# Remodelling a nanobody against the anti-sigma F factor antagonist

The target was the anti-sigma F factor antagonist of Bacilli, a protein that helps regulate sporulation. The site was a largely helical surface with adjoining loops, mixing hydrophobic and polar side chains.

Target sequence: MHFQLEMVTRETVVIRLFGELDHHAVEQIRAKISAAIFQGTVTTIIWNLEGLSFMDSSGVGLVLGRMRELEAVAGRTILLNPSPTMRKVFQFSGLGPWMMDATEEQAIDRVRGIVNG

Starting nanobody, 123 residues: QLQLQESGPGLVKPSETLSLTCTVSGGSITSDAYFWGWIRQPPGKGLEWIGHIYYFGNTYYNPSLENRVTISVDTSKNQFSLKLSSVTAADTAVYYCARVGIDAREGVTVDVRGQGTLVTVSS

Modelled complex:
């Protein structure tokens, strides 16, 4: 399991997940992301899930916890390109409204308001 | 060591609201790894999942019940609750609270379950 963290705008991070997201990986990712949110630099997280093959409740907790941290700054969460299996996990976790099927570029454009006429 | 205990009225009149509380002891409701759920078993029937909640308030409900069900959390009391409105005799069941896991291979799983409490809907 590995991940990539990329600031794609001043305030938007893309987190790309690959493989199986277990408890150990969750702890590593949580520390990095929470620090960025607390420093006030991140208001939007795009989770690129295309490479993600497995997730349990601790992985769901990683996403939900960061969503709560972002609420303080009216931030946004996008769950990008979940597999059919991951879609069920997110539906059962109450995260259905945050799923999106799009390219990273399209998701970034949506966040920046380019499509809000 | 983690224990879940249901409490609430055992008798509810038709058209009223069924209200139950689950008290969590031996652990914290604010777990990142788990959800908190309600399940019921009507007489002579199998278990029916009602819904579950993450401690921040994110919920997922059984679609057949979602218009009548509310699950909520009180982290200060280490409790979560069920309200089921507009009950009928069909809602008579043993109600269980549970700590619930979710994963890609097994879906929704019960990790720890309470002993259950019978709720009868009767005039």
């Amino acid at each position: 399991m590995h991940f990539q963290l990329e600031m794609v705008t001043r305030e938007t991070v893309v987190i790309r997940l690959f493989g199986e997201l277990d408890h150990h990986a969750v702890e590593q990712i949580r520390a990095k992301i929470s620090a960025a949110i607390f420093q006030g630099t991140v208001t939007t997280i795009i989770w690129n899930l295309e490479g993600l093959s497995f997730m349990d409740s601790s992985g769901v907790g990683l996403v939900l916890g960061r969503m709560r941290e972002l609420e303080a700054v009216a931030g946004r969460t996008i769950l990008l390109n979940p597999s059919p299996t991951m879609r069920k996990v997110f539906q059962f976790s109450g995260l259905g409204p945050w799923m999106m099927d799009a390219t990273e570029e399209q998701a970034i454009d949506r966040v920046r308001g380019i499509v809000n006429g | 060591q983690l224990q879940l205990q249901e409490s609430g009225p055992g008798l509810v009149k038709p058209s009223e609201t069924l209200s139950l509380t689950c008290t969590v002891s031996g652990g914290s409701i604010t777990s990142d790894a788990y959800f908190w759920g309600w399940i019921r078993q009507p007489p002579g029937k199998g278990l029916e999942w009602i819904g579950h909640i993450y401690y921040f308030g994110n919920t997922y409900y059984n679609p057949s019940l979602e218009n009548r069900v509310t699950i909520s959390v009180d982290t200060s009391k280490n409790q979560f609750s069920l309200k089921l409105s507009s009950v009928t005799a069909a809602d008579t069941a043993v109600y269980y609270c549970a700590r619930v896991g979710i994963d890609a291979r097994e879906g929704v799983t019960v990790d720890v379950r309470g002993q259950g409490t019978l709720v009868t809907v009767s005039s």

Numbering runs sequentially along each chain and follows no antibody scheme. All structures and outcomes were computed, so statements about binding describe predicted interface quality, untested by experiment.

In the starting model, the binder's CDR1 met target R30, S57, V60 and S93. CDR2 lay against the helices bearing target L64 and F92, while CDR3 followed target F54 through S57 and reached E20. Each mutant was made from the best design so far, initially this nanobody.

## 1. F56E and A104Y

F56E with A104Y left the binder's predicted hold on the target far looser than at the start. Binder F56 had rested against target L64, G65 and R68, while binder A104 touched target F54 and shared a backbone hydrogen bond with M55. The mutant could not be placed reliably, so there were no new contacts to read. Either a charge on the helix face or bulk against the loop could have been responsible.

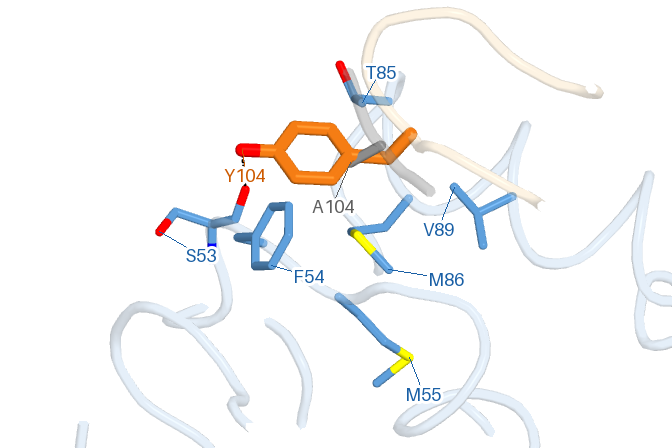
A104Y beside target F54, M55, M86 and V89, with the old side chain gray, the new one orange and target residues blue. Throughout, dashed lines are the polar contacts of just the one model drawn; only those that persist from model to model count as bonds in the text.

## 2. D32Q and A33L

Compared with the starting design, the binder carrying D32Q and A33L showed a loss of predicted affinity. Binder D32 had formed a salt bridge with target R30, whereas glutamine only grazed target S57 and G61. Binder L33 leaned on target S58 but lacked alanine's backbone hydrogen bond to S57. The added packing probably did not repay the lost polar interactions.

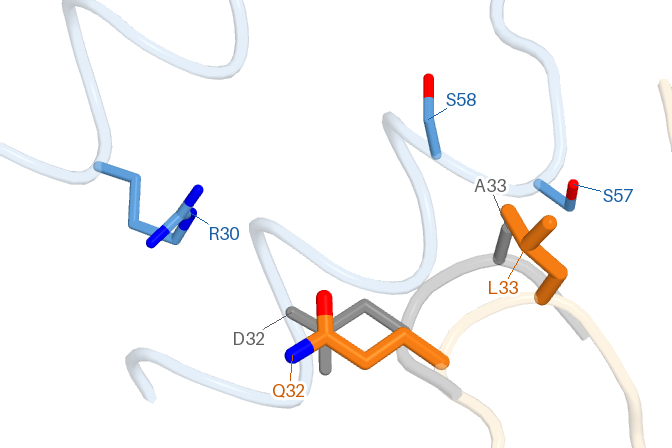
D32Q and A33L with target R30, S57 and S58.

## 3. Y55W

The Y55W variant was predicted to bind about as well as the starting design. Tryptophan lay against target R68, which tyrosine had only brushed, and neighbouring binder residues reached target E71 and G94. However, binder I102 lost a backbone hydrogen bond to target S57, and binder D103 lost contact with target F54. These shifts may have cancelled out, and the substitution was not kept.

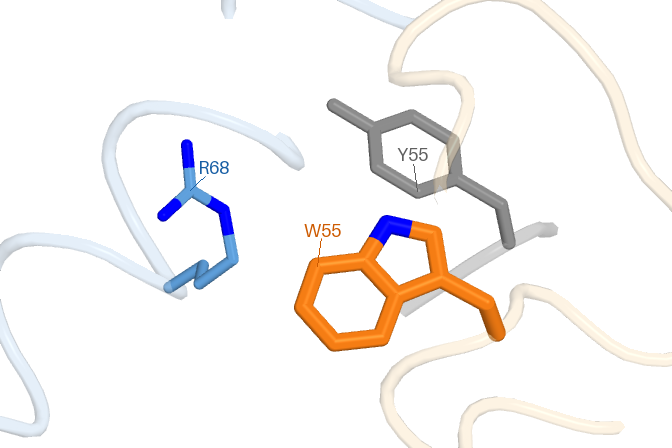
Y55W with target R68.

## 4. Y34F and R105F

Predicted affinity after Y34F and R105F stood below that of the starting design. Either ring at binder position 34 merely skimmed target S57. Phenylalanine at 105 preserved arginine's contact with target F54 but could not replace its salt bridge to E20, and binder N58 also came away from target L64. The missing charge pair seemed the likeliest cause, though it was not isolated.

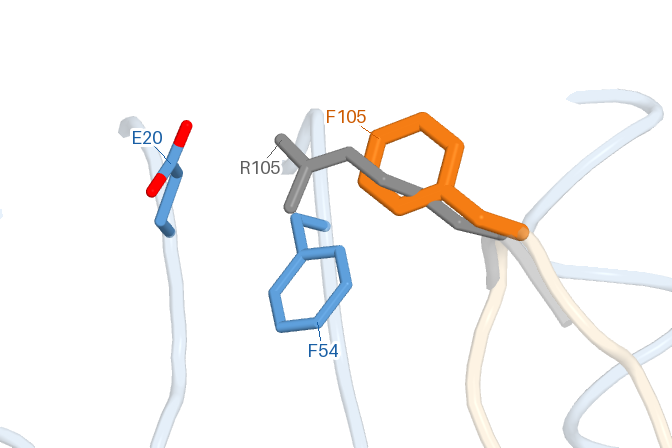
R105F with target E20 and F54.

## 5. A33Q and H52M

A33Q with H52M loosened the modelled hold relative to the starting design. Binder Q33 kept the backbone hydrogen bond to target S57 and added both packing and a hydrogen bond with target H23. Binder H52, however, had hydrogen-bonded to the backbone of target F92, which methionine scarcely reached. Losing that polar anchor may have outweighed the new CDR1 contacts.

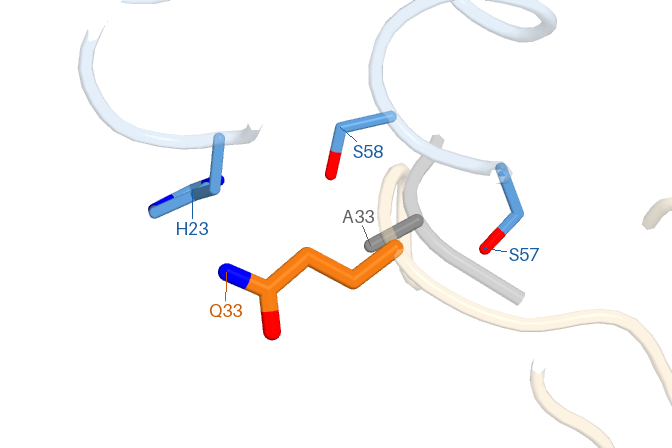
A33Q with target H23, S57 and S58.

## 6. F56W

Against the starting design, the binder carrying F56W showed essentially no change in computed affinity. Tryptophan covered target L64, G65 and R68 just as phenylalanine had. This patch apparently accepted a larger aromatic without rewarding it, and phenylalanine stayed.

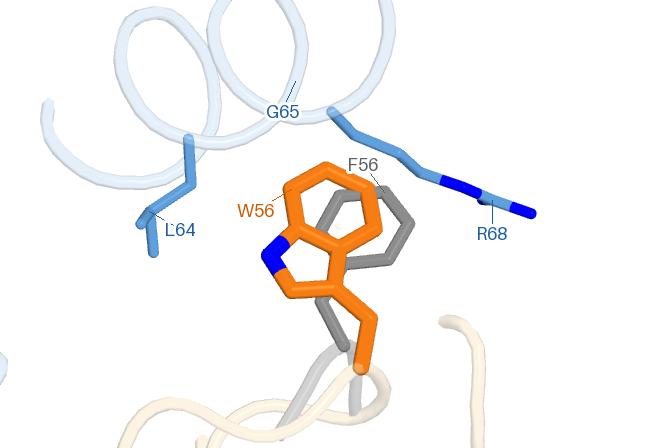
F56W with target L64, G65 and R68.

## 7. F56E and V108F

The variant with F56E and V108F was predicted to be a far weaker binder than the starting design. Binder F56 had covered target L64, G65 and R68, and binder V108 had touched target F92, but the mutant gave no trustworthy arrangement of the complex. Both mutants containing F56E behaved this way, suggesting that a carboxylate suited this patch poorly despite nearby target R68. Each also carried a bulky second substitution, so the blame remained uncertain.

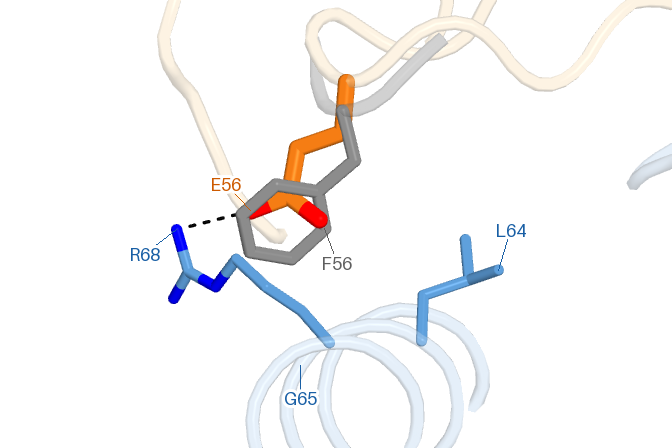
F56E with target L64, G65 and R68.

## 8. A33D and D103N

Predicted affinity after A33D and D103N stood far above that of the starting design, and both were carried forward. Binder D33 retained alanine's backbone hydrogen bond to target S57 and added hydrogen bonds to target H23 and S58, natural donors for a carboxylate. Binder N103 sat against target F54 and D56 as aspartate had, but plausibly relieved repulsion from the acidic D56. Elsewhere, binder F35 gained contact with target S57, while binder I102 lost a backbone hydrogen bond to it. This mutant alone could not divide the credit.

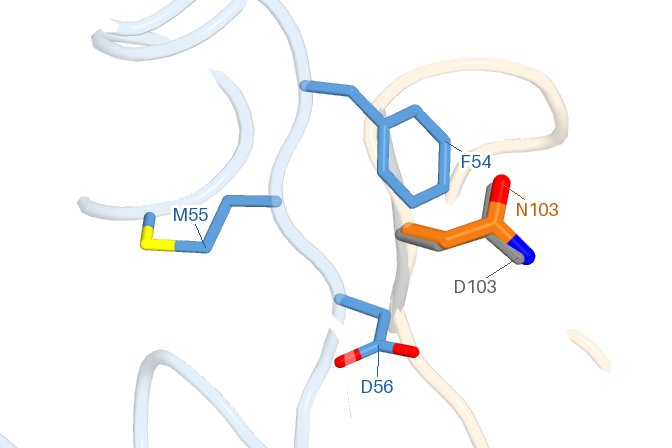
D103N with target F54, M55 and D56.

## 9. T30S and N58F

T30S with N58F tightened the predicted hold relative to the best design so far, and both were kept. Binder position 30 had no persistent target contact before or after. Binder N58 had touched only target L64, whereas phenylalanine reached into the hydrophobic cluster of target L64, M67, L95 and W98. Binder Y55 also gained a hydrogen bond to target R68. Burying that cluster was the more plausible explanation, although N58F was never tried alone.

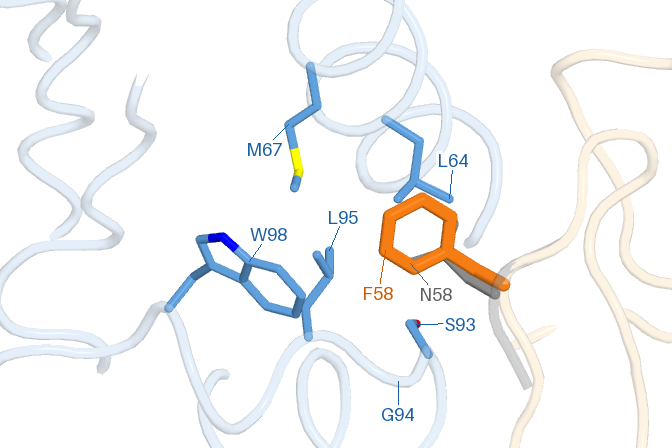
N58F with target L64, M67, L95 and W98.

## 10. Y34T and A104K

Compared with the best design so far, the binder carrying Y34T and A104K showed a large loss of predicted affinity. Threonine gave up tyrosine's faint contact with target S57. Lysine formed a salt bridge with target E20 and still touched F54, but lost alanine's contact with target M86 and its backbone pairing with M55. Among other shifts, binder D33 lost its hydrogen bonds to target H23 and S58. The new salt bridge apparently came at the cost of how the binder was seated.

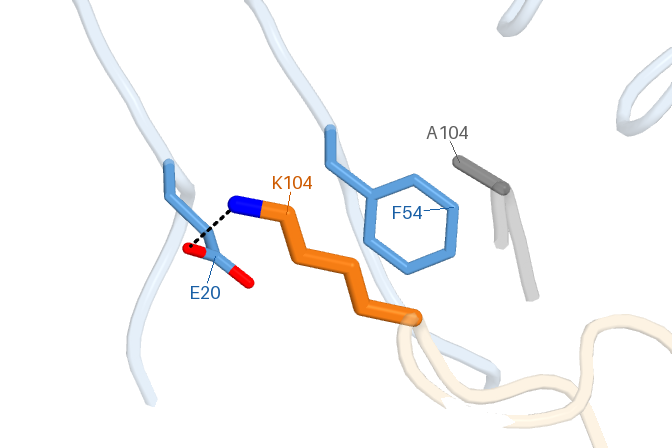
A104K with target E20 and F54, the old binder superimposed on the new pose.

## 11. D33A and N103D

The variant with D33A and N103D was predicted to bind far more weakly than the best design so far. Restoring alanine removed the hydrogen bonds to target H23, S57 and S58. Restoring aspartate at 103 preserved contact with target F54 and D56 but put like charges together again. Binder Y55 also lost its bond to target R68, and binder F58 shifted from target M67 toward G94. The reversal supported the pair's value without separating its members.

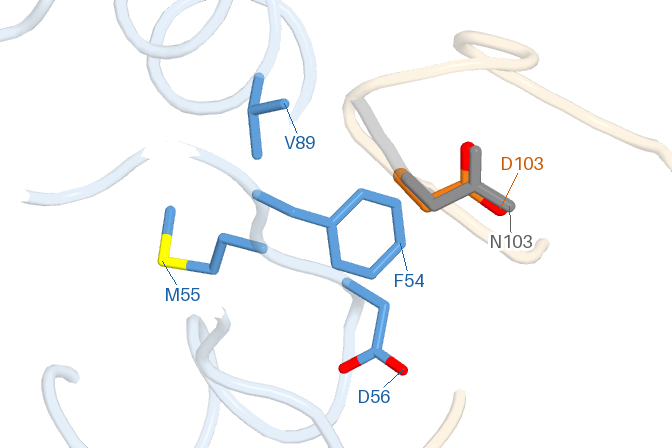
N103D with target F54, M55, D56 and V89.

## 12. D33T

Computed affinity after D33T stood far below that of the best design so far. Threonine kept the backbone hydrogen bond to target S57 but lost aspartate's bonds to H23 and S58. The effects spread: binder F35 left target S57, binder Y54 left target G61, and binder R105 lost its salt bridge to target E20. This single substitution showed that binder D33 mattered in its own right, probably because a hydroxyl could not match the carboxylate's reach and charge.

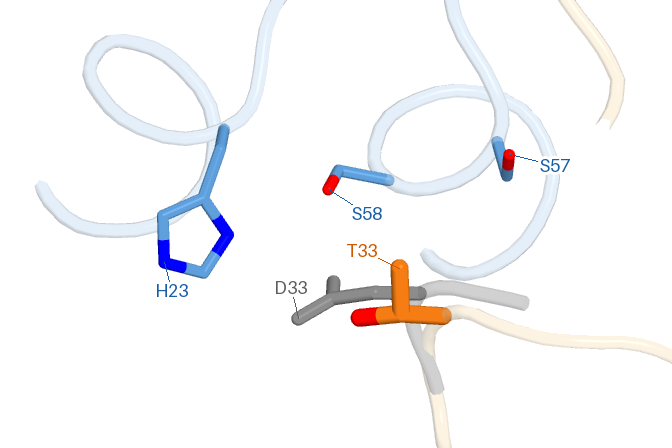
D33T with target H23, S57 and S58.

## 13. E106S

E106S left the predicted hold about where it was in the best design so far, and was not adopted. Neither glutamate nor serine engaged the target consistently. Packing shifted elsewhere, with binder F58 trading target M67 for G94, for example, but the charge at this position seemed to matter little.

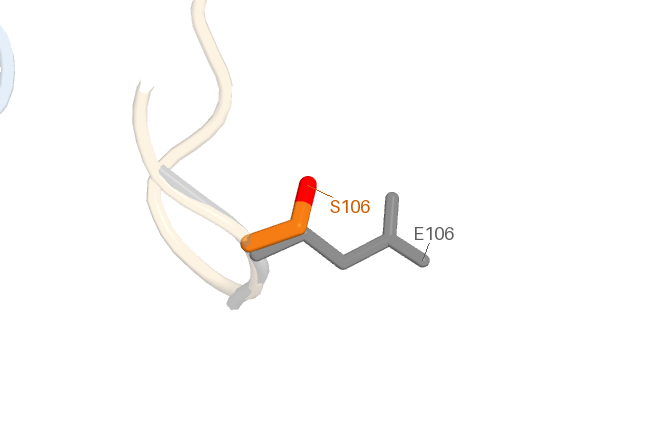
E106S, with no target residue close enough to be drawn.

## 14. G101Y

Relative to the best design so far, the binder carrying G101Y showed a gain in predicted affinity, and the substitution was carried forward. Glycine had only brushed target S57. Tyrosine lay against target D56 and hydrogen-bonded to it. Here the credit belonged to one substitution, which probably worked by supplying both a packing surface and a polar partner where there had been no side chain.

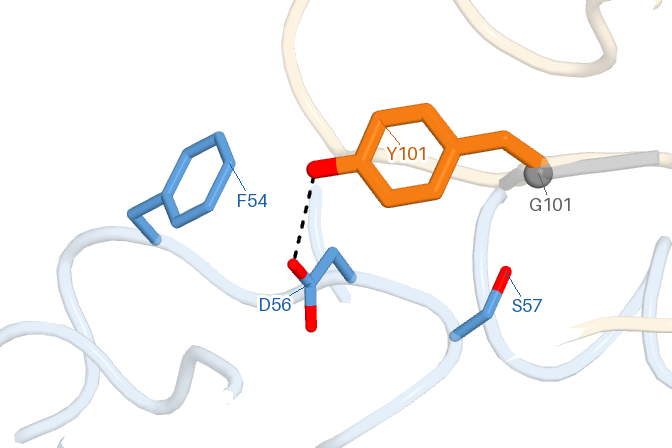
G101Y with target F54, D56 and S57.

## 15. Y101E

The Y101E variant was predicted to be a weaker binder than the best design so far. Glutamate lost both the packing and the hydrogen bond with target D56, leaving only a glancing contact with S57. It lacked the ring, and its negative charge may also have kept it away from the target's aspartate.

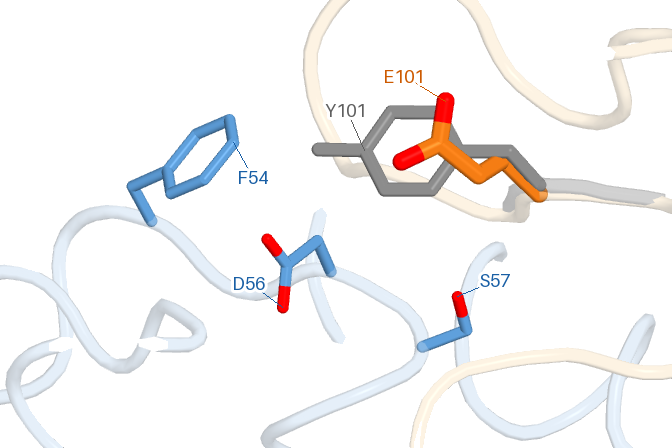
Y101E with target F54, D56 and S57.

## 16. Y54R and I102L

Modelled affinity after Y54R and I102L stood far below that of the best design so far. Binder Y54 had covered target G61 and L64; arginine kept L64 and hydrogen-bonded to the backbone of target S57. Leucine preserved isoleucine's backbone bonds to target S57 and its contact with F92, but exchanged V89 for packing against S57 and S93. Binder F35 also lost target V60. A poorer hydrophobic fit was plausible, though the contacts did not clearly explain so large a drop.

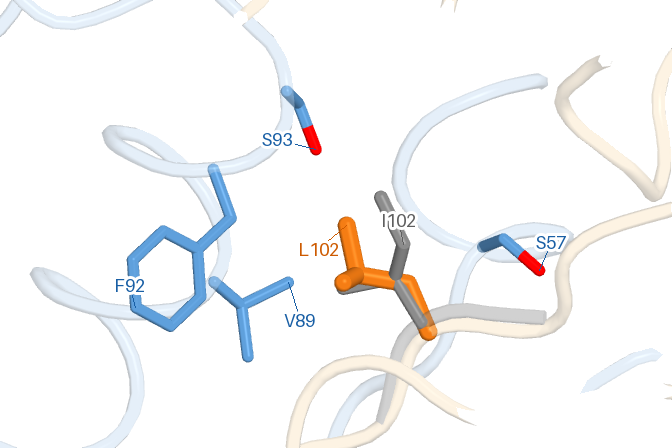
I102L with target S57, V89, F92 and S93.

## 17. V100H and R105P

V100H with R105P left the predicted hold far looser than in the best design so far. Binder V100 had hardly touched target S57, and histidine found no stable partner. Proline gave up both arginine's salt bridge to target E20 and its contact with F54. Among other changes, binder I102 lost a backbone hydrogen bond to target S57, while binder D32 regained its salt bridge to target R30. Proline may also have distorted CDR3, but a contribution from histidine could not be excluded.

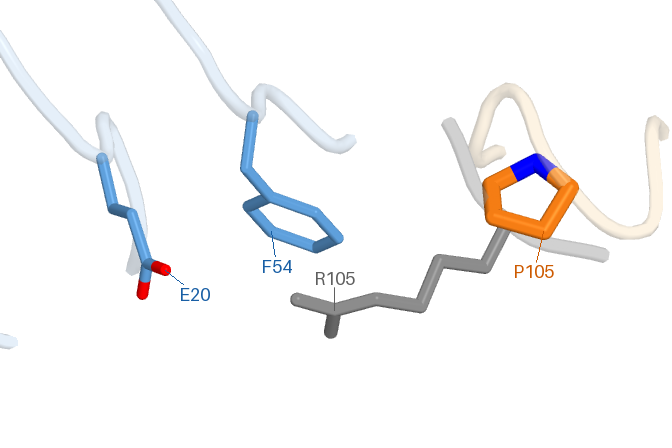
R105P with target E20 and F54.

## 18. Y54G and F58L

Compared with the best design so far, the binder carrying Y54G and F58L showed a large loss of computed affinity. Glycine abandoned tyrosine's contacts with target G61 and L64. Leucine still met target L64, L95 and W98, but touched G94 in place of M67. Removing both rings probably left this hydrophobic face poorly covered, and glycine may have made CDR2 more flexible.

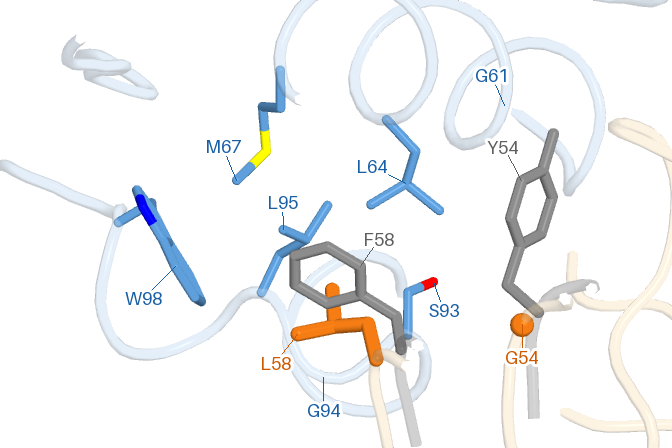
F58L and Y54G with target G61, L64, M67, G94, L95 and W98.

## 19. Y101R

The Y101R variant was predicted to bind far more weakly than the best design so far. Although opposite in charge to target D56, arginine formed no salt bridge with it. It lost tyrosine's packing and hydrogen bond there and only grazed target S57. With both charges now disfavored, the position seemed to depend on tyrosine's shape and hydrogen bonding. The contacts did not explain why arginine fared worse than glutamate.

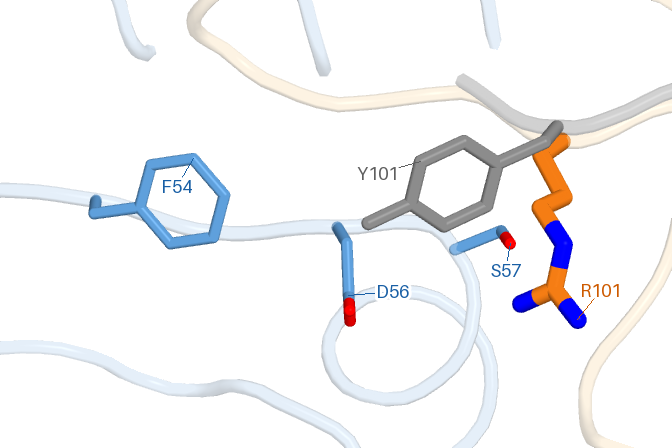
Y101R with target F54, D56 and S57.

## The final design

The best design overall was mutant 14, carrying T30S, A33D, N58F, G101Y and D103N. Its interface was modelled with confidence, and its predicted binding was far better than at the start.

Final sequence: QLQLQESGPGLVKPSETLSLTCTVSGGSISSDDYFWGWIRQPPGKGLEWIGHIYYFGFTYYNPSLENRVTISVDTSKNQFSLKLSSVTAADTAVYYCARVYINAREGVTVDVRGQGTLVTVSS

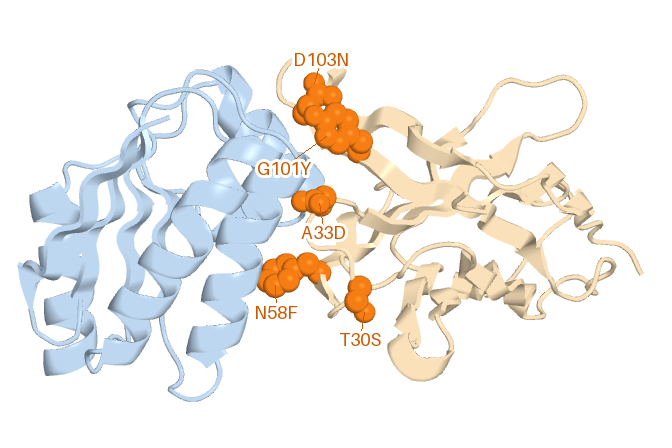
The whole final complex, with the target pale blue, the binder pale orange and side chains that differ from the start as orange spheres.

## What this target wants from a binder

On the polar side of the site, the predictions favored aspartate at binder position 33, bonding to target H23 and S58, and tyrosine at 101, against target D56. Single substitutions supported both. Paired substitutions suggested a neutral asparagine at binder 103 beside target D56, a small residue at 104 to preserve backbone pairing with target M55, and arginine at 105 to span target F54 and E20.

On the hydrophobic face around target L64, the predictions favored aromatics at binder 54, 56 and 58, with the last reaching target M67, L95 and W98. That evidence also came mostly from pairs. The best model retained binder F35 against target V60 and S93, and binder H52, Y60, I102 and V108 around target F92.

The predictions disfavored threonine at binder 33 and glutamate or arginine at 101. Less certainly, they argued against charging or stripping the CDR2 aromatic positions, enlarging 104 or replacing the arginine at 105. Larger rings at 55 or 56 and serine at 106 offered no clear benefit. Mutants that gained a hydrogen bond or salt bridge could still lose predicted affinity, so the favored additions were those that left the existing interface largely intact.